The nanobody covers a varied surface on a KaiB-family circadian clock protein from a Calditrichota bacterium: the N-terminal tail and the strand it runs into, a second strand bearing exposed hydrophobic side chains, and the flank of a helix.

Target sequence: MDNQKQIKYHFTLYILGLSVNSQNSLYNLKQMCELYLKDDYLMEIVDVLENPELAETEKILATPTLVIHKPGPVKRLVGDLGNWDRLIELLGIDI

Starting nanobody: DVQLVESGGGVVQPGGSLRLSCVASGYLSSSDQLGWYRQAPGKEREKVAHIPSSIFIEYADSAKGRFTISRDESKNTVYLQMNSLRPEDTAAYYCRAIIPRDVRAYWGQGTLVTVSS

Modelled complex:
Amino acid sequence: MDNQKQIKYHFTLYILGLSVNSQNSLYNLKQMCELYLKDDYLMEIVDVLENPELAETEKILATPTLVIHKPGPVKRLVGDLGNWDRLIELLGIDI
Amino acid sequence: DVQLVESGGGVVQPGGSLRLSCVASGYLSSSDQLGWYRQAPGKEREKVAHIPSSIFIEYADSAKGRFTISRDESKNTVYLQMNSLRPEDTAAYYCRAIIPRDVRAYWGQGTLVTVSS
């Protein structure tokens, strides 16, 4: 049964349509993932314009917001994710 | 568990096109993520295209502008349309599904694409 693998990193990025900050956060997160996480991550992207009830349920008060589910405990980071040192620290990446 | 079966591989001339299909046998929700990877002999497996559960679609630089990933939820199927094929696209192509509920990735067994004159 080697056709499946547990994913080490799991996070959700909440964005607001095509706003500049949302586009920047997507770009920054994608670049960080490609450099440091390879394929060992699950990135979920939620546009609050398309999912307003989910944003309310998850108490998303600002966009973009990154919610890190794994590794635990749950952590949140608001903004365009331009500070990679902060992301690396919160994700527990050993460089 | 999800099982993935790829099809549509074959031998094609440079400049040709192929459409790969990947049918999932288990339940897939709209939040499940689907993608295509490839592995040429002697090389590491690399991402070709990926659909997260949002409006964001990812392509490898080598695939951009030539390959299109798409999903038909009614048929539980993900496709990779490959145009303008080159000899360096020769590889085994693998479908991958990520199931957020499980935080697990699942792989198909692959379909072989050979681009040769």

Residues are numbered sequentially along each chain, without an antibody scheme. At the outset, CDR3 and the adjoining W107 pair backbone to backbone with target N3, K5 and I7. Binder Q33, I98 and P100 gather around target L42, while F56 in CDR2 lies against target K30 and I45.

Every structure and every effect on binding here is computed, not measured. Each candidate carries swaps in the nanobody and is compared with the baseline, the best design so far.

V103E+R104W versus the baseline comes out equivalent in predicted binding. In CDR3, E103 keeps the backbone pairing with target I7 and trades valine's packing there for a hydrogen bond to target H10 and a salt bridge to K70. W104 gives up arginine's hydrogen bonds to target Q4 and Q6 and lies across Q4, K5 and Q6. Gains and losses seem to cancel, and neither swap is kept.

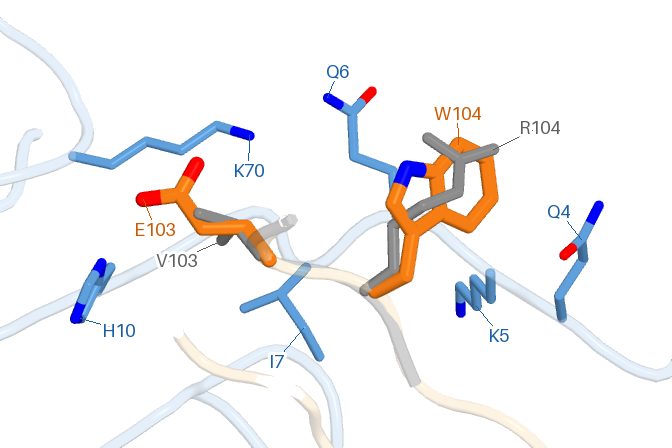
V103E+R104W beside target Q4, Q6, I7, H10 and K70, with old side chains gray, new ones orange and target residues blue. Only one of the repeated predictions is pictured each time, with dashes for its possible hydrogen bonds; the discussion ignores those that don't recur across predictions.

Once R104L+A105Q is in the sequence, predicted affinity is lower. L104 rests on target Q4 and Q6, but its side chain cannot hydrogen-bond to them. Q105 preserves the backbone pairing with target K5 and adds bulk against K5 and I7, while binder V103 loses its bond to target Q6. Lost polar contacts or crowding could be responsible, and the baseline stands.

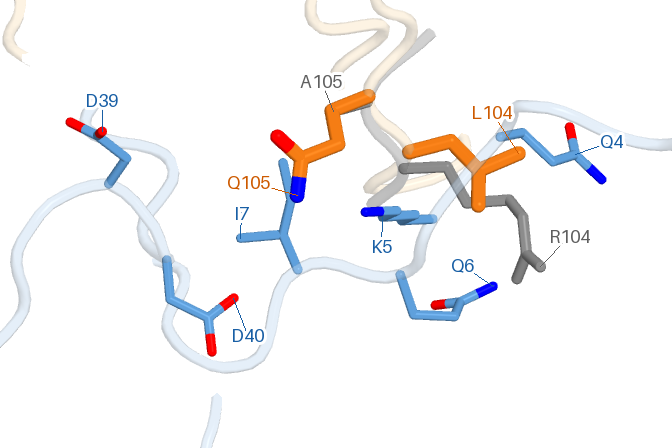
R104L+A105Q near target Q4, K5, Q6 and I7.

With Q33A+R104Q, predicted binding weakens sharply, and the model finds no reliable placement. In the baseline, Q33 of CDR1 touches target L42 and hydrogen-bonds to the backbone of M43, a reach alanine lacks. Glutamine at 104 is shorter than arginine and uncharged. Either change could matter, and both are dropped.

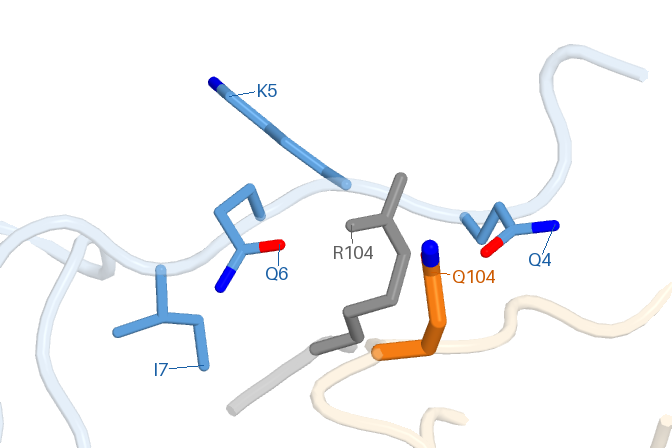
R104Q laid onto the earlier pose, beside target Q4 through I7.

Set against the baseline, R104L+A105W is predicted to be far worse. No dependable complex emerges. The earlier candidate with L104 still docks, which casts suspicion on the tryptophan: it may not fit where alanine sits against target I7 and pairs with K5.

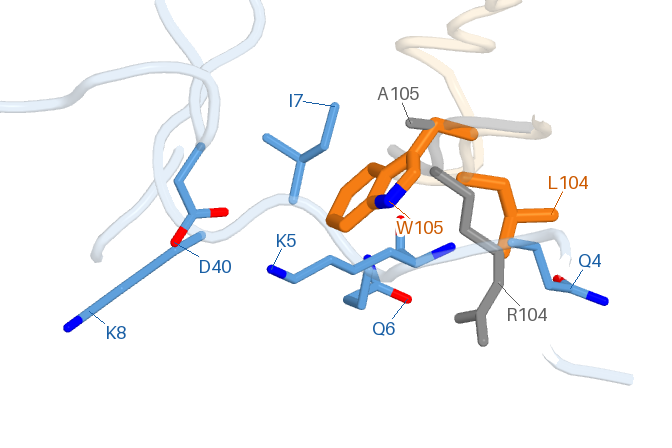
R104L+A105W superimposed on the earlier pose, near target Q4 through K8 and D40.

After S54K+I55T, affinity is expected to be about unchanged. Neither original CDR2 residue has a steady hold on the target. K54 finds none either, and T55 only grazes target E50. These positions appear peripheral, and the baseline stays.

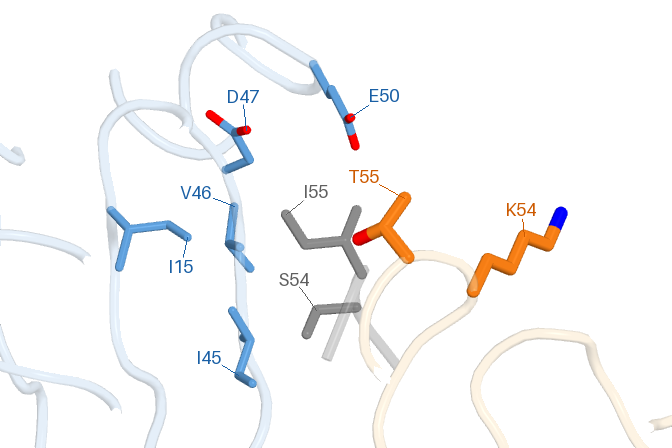
S54K+I55T with target I45, D47 and E50.

With F56L+R104L, modelled binding holds roughly steady. L56 loses the ring's contact with target K30 and I45, and L104 again touches target Q4 and Q6 without hydrogen bonds. Neither swap is adopted, but their tolerance suggests that glutamine at 105 caused the earlier decline with R104L+A105Q.

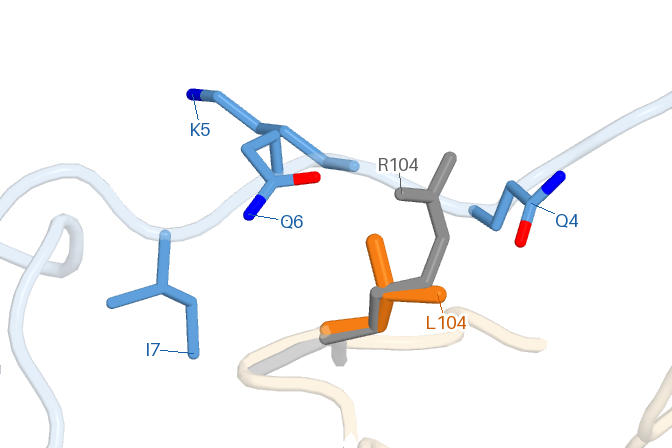
R104L alongside target Q4, K5, Q6 and I7.

P52Y+D102E is predicted to bind better than the baseline. Proline in CDR2 scarcely reaches target M43, whereas tyrosine spreads over M43 and I45, hydrophobic side chains well suited to an aromatic ring. E102 in CDR3 keeps the same backbone bond to target Q6. The new packing is the likelier cause, though the swaps are not separated, and both enter the baseline.

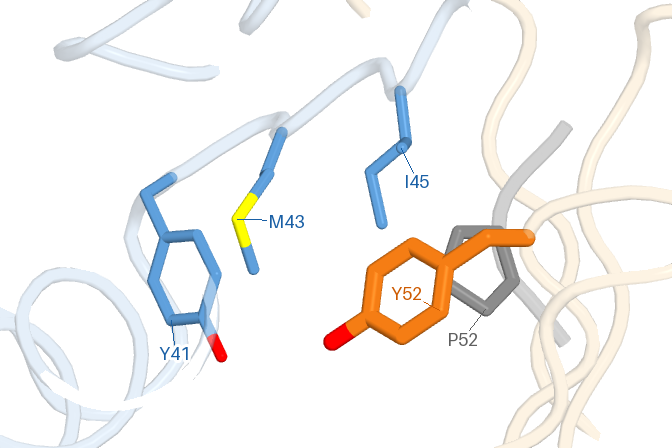
P52Y next to target Y41, M43 and I45.

Once F56V+Y106M is introduced, computed affinity is much lower. The ring at 56, now lying on target I15 and I45, gives way to a valine touching L26 and I45. M106 leaves target Q4 and only brushes N3. Binder E102 and V103 also lose their backbone bonds to target Q6, and I98 comes off target I7, so a loosened CDR3 may explain the rejection.

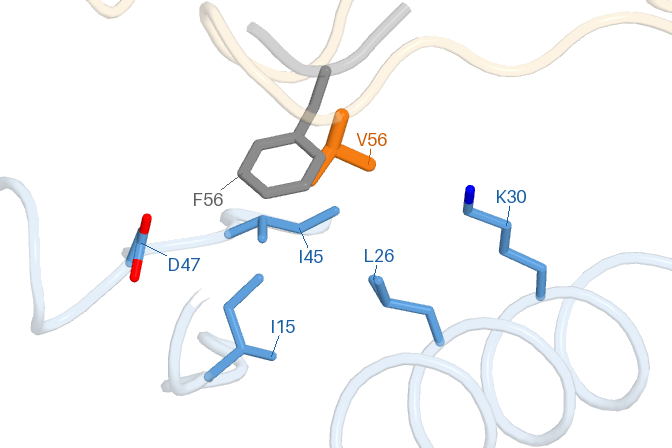
F56V among target I15, L26, K30 and I45.

With E58Y+A105K, predicted binding falls steeply, leaving no trustworthy pose. E58 in CDR2 lies against target K30 in the baseline, and tyrosine removes the complementary charge. Lysine puts a long, charged chain into alanine's place beside target I7. That fits the trouble seen with larger residues at 105, although the swap at 58 may contribute.

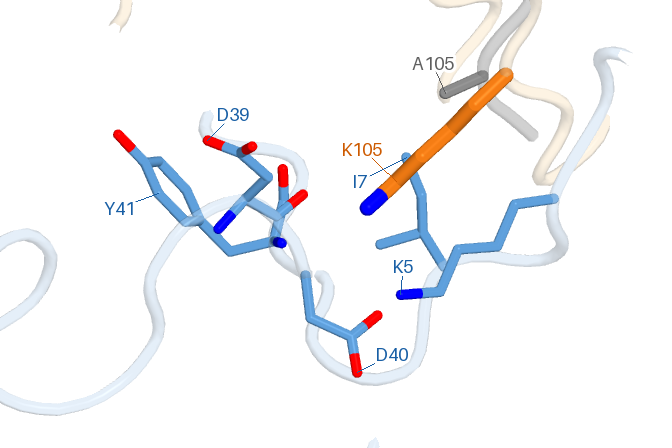
A105K placed on the earlier pose, near target K5, I7 and D39.

Compared with the baseline, F56W+V103L is far worse in predicted binding, and no convincing complex forms. Both swaps enlarge hydrophobic residues already in contact, F56 with target I15 and I45, and V103 with target I7 and H10. A poor fit of shape is plausible, but which site is at fault remains open.

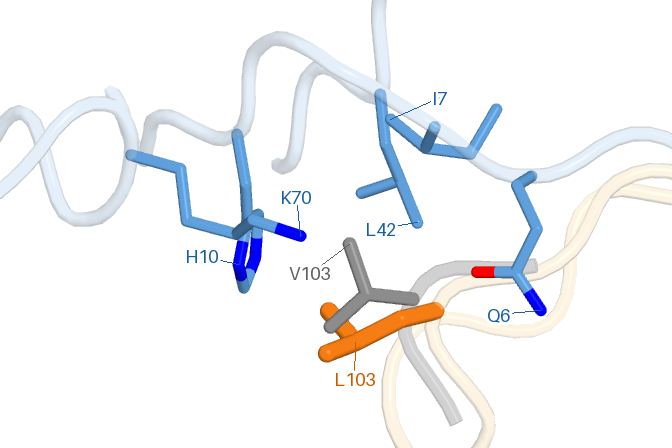
V103L beside target I7, H10, L42 and K70.

Once Y52F+E102T is in place, predicted affinity is higher, and this becomes the baseline. F52 covers target M43 and I45 as tyrosine does, and T102 retains the backbone bond to target Q6. Binder Y37 regains contact with target D39. Threonine sheds a negative charge and favors extended backbones, which might help, but the contacts give no clear explanation.

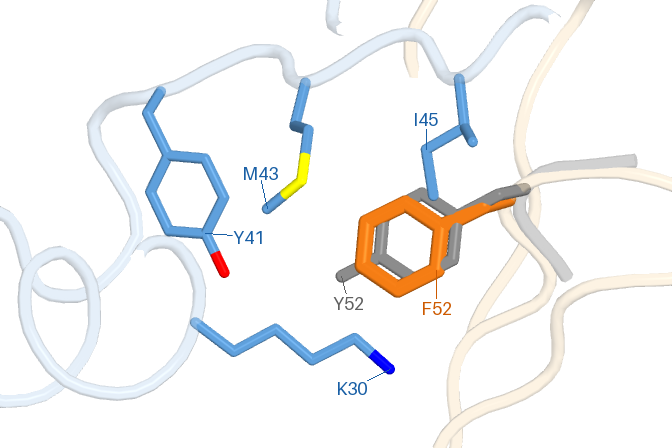
Y52F with target K30, Y41, M43 and I45.

With E58S+Y106L, modelled binding drops sharply, and the nanobody has no settled position. Serine removes a negative charge close to target E34, which should ease repulsion, but it also forfeits any attraction to target K30. Leucine replaces the ring resting on target Q4. Any relief is evidently too small to rescue the pair.

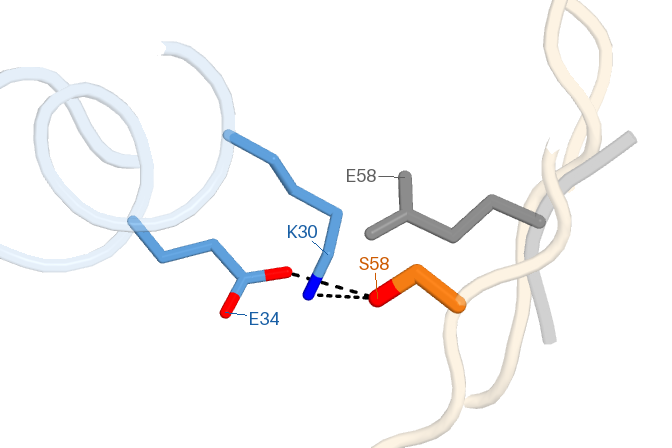
E58S near target K30 and E34.

F52Y+P100A versus the baseline is a predicted improvement. The restored tyrosine keeps its place on target M43 and I45 and now hydrogen-bonds to target Y41. In CDR3, A100 largely withdraws from proline's contacts with target L42 and E44, while binder V103 gains contact with L42. Removing proline may let the loop settle differently, though the new hydrogen bond could also contribute. Both swaps are carried forward.

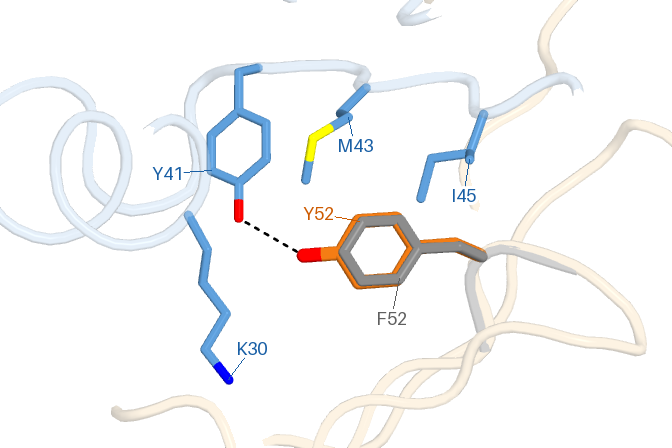
F52Y beside target Y41, M43, I45 and K30.

After F56T+A105W, expected affinity is far lower, with no credible docking. Threonine replaces a ring that here lies on target L26 and I45 with a small polar group. Tryptophan at 105 accompanies a lost pose again, with a different partner, strengthening the inference that space beside target I7 is limited.

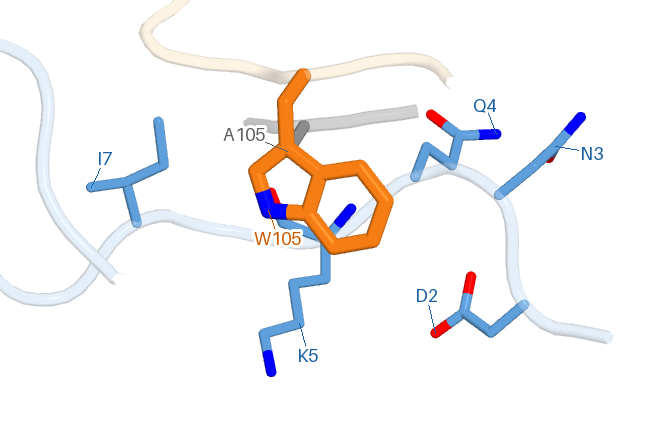
A105W near target D2 through K5 and I7.

With Q33K+R96G, predicted binding weakens severely, and no reliable pose remains. Binder Q33 and R96, the latter in CDR3, hydrogen-bond to the target backbone at M43 and D39 respectively. Lysine exchanges a neutral amide for a charge beside hydrophobic target L42, and glycine removes the arginine side chain altogether. The pair probably undoes the grip on this segment.

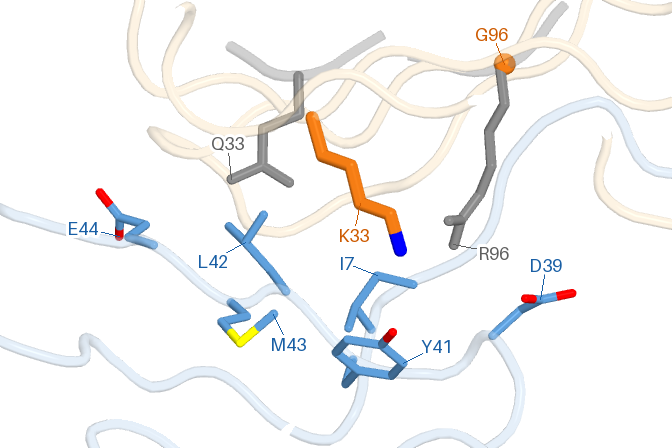
Q33K+R96G facing target D39, L42, M43 and E44.

Measured only by prediction against the baseline, V103S+Y106F is worse. S103 keeps its backbone bonds and adds a hydrogen bond to target H10, but loses valine's packing on I7, H10 and L42. Binder I98 also leaves target I7. F106 still rests on target Q4, so the lost packing around 103 is the likelier cost. Serine also lacks the salt bridge that may have compensated when glutamate sat here.

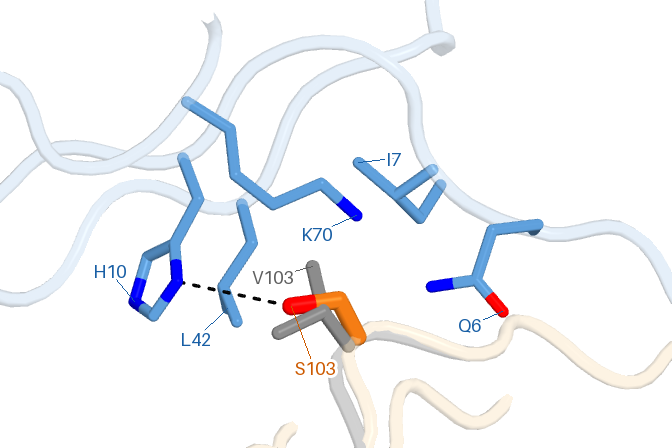
V103S among target Q6, I7, H10, L42 and K70.

Once F56I+I98F is in the sequence, predicted affinity is much lower. I56 only skims target L26, and F98 in CDR3 makes no steady contact where isoleucine touches target I7 and L42. The whole nanobody shifts, separating binder Q33 from target L42 and binder Y52 from its bond to target Y41. The ring may be too large for isoleucine's niche, although the swap at 56 cannot be cleared.

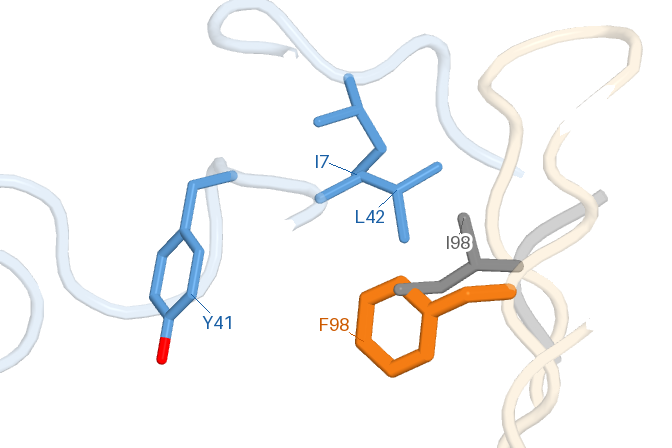
I98F with target I7, Y41 and L42.

With A100N+A105I, computed binding declines steeply, and the placement becomes uncertain. Asparagine brings a polar amide near target L42 and E44, which alanine hardly touches. Isoleucine adds branched bulk beside target I7. Crowding at 105 would match the earlier cases, suggesting that hydrophobic character does not make up for size.

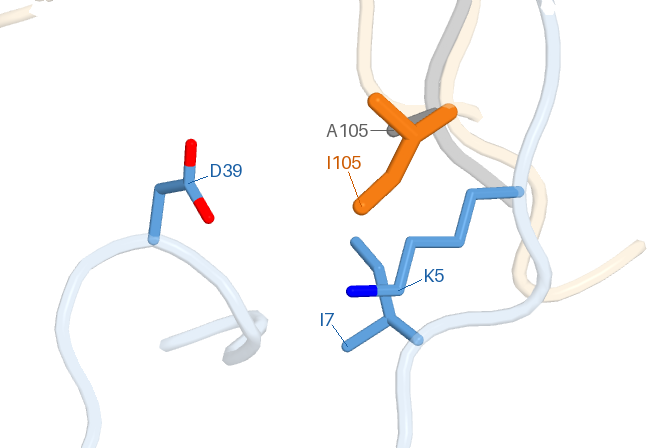
A105I overlaid on the earlier pose, near target K5, I7 and D39.

A105S+Y106S is about equivalent to the baseline in predicted binding. S105 preserves both the pairing with target K5 and the contact with I7, as a small residue might. S106 mostly vacates target Q4, but binder D1 and V2 now engage it, perhaps compensating. Binder Y52 loses its bond to target Y41 without evident net cost. The baseline is retained.

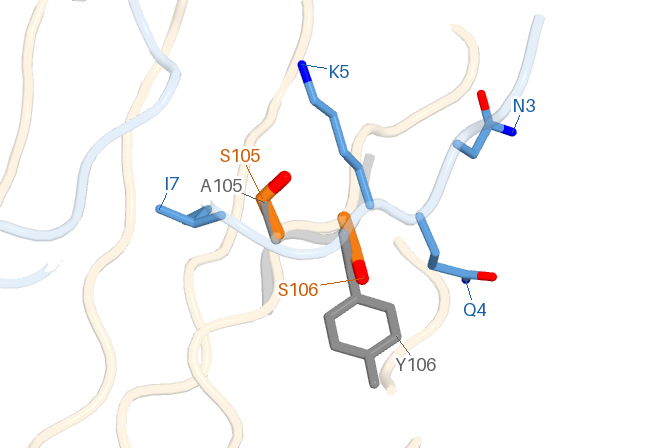
A105S+Y106S beside target N3, Q4, K5 and I7.

The best design overall is the one reached with F52Y+P100A, differing from the start by P52Y+P100A+D102T. It is predicted to bind far better than the starting nanobody, and its modelled interface is confident.

Final nanobody: DVQLVESGGGVVQPGGSLRLSCVASGYLSSSDQLGWYRQAPGKEREKVAHIYSSIFIEYADSAKGRFTISRDESKNTVYLQMNSLRPEDTAAYYCRAIIARTVRAYWGQGTLVTVSS

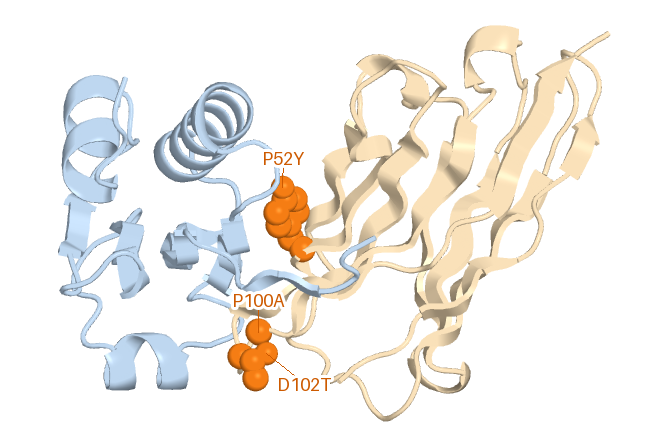
The final complex, with the target pale blue, the nanobody pale orange and side chains that differ from the start as orange spheres.

The predictions favor a binder that pairs its backbone with target N3, K5 and I7 through W107, A105 and V103. Position 105 should stay small, alanine or serine, since every larger residue tried there accompanies a decline. Valine at 103 and isoleucine at 98 cover target I7 and L42. Glutamate at 103 is tolerated, whereas candidates with leucine or serine there, or phenylalanine at 98, fare worse. Alanine at 100 and threonine at 102 each arrive in a favorable pair, so their separate worth is unknown.

On the other strand, the predictions favor an aromatic ring at binder position 52, over target M43 and I45. They also support keeping binder Q33 and R96, which bond to the target backbone, and E58, which forms a salt bridge with target K30 in the final model, though none is tested alone. Phenylalanine is the safest choice at 56, with leucine the only replacement seen in a candidate that holds level. Positions 54, 55 and 104 appear more forgiving, and 106 accepts serine in one pairing, although candidates with methionine or leucine there fall sharply. The main things to avoid are bulk that crowds the paired backbone and the loss of packing around target I7 and L42 with nothing to offset it.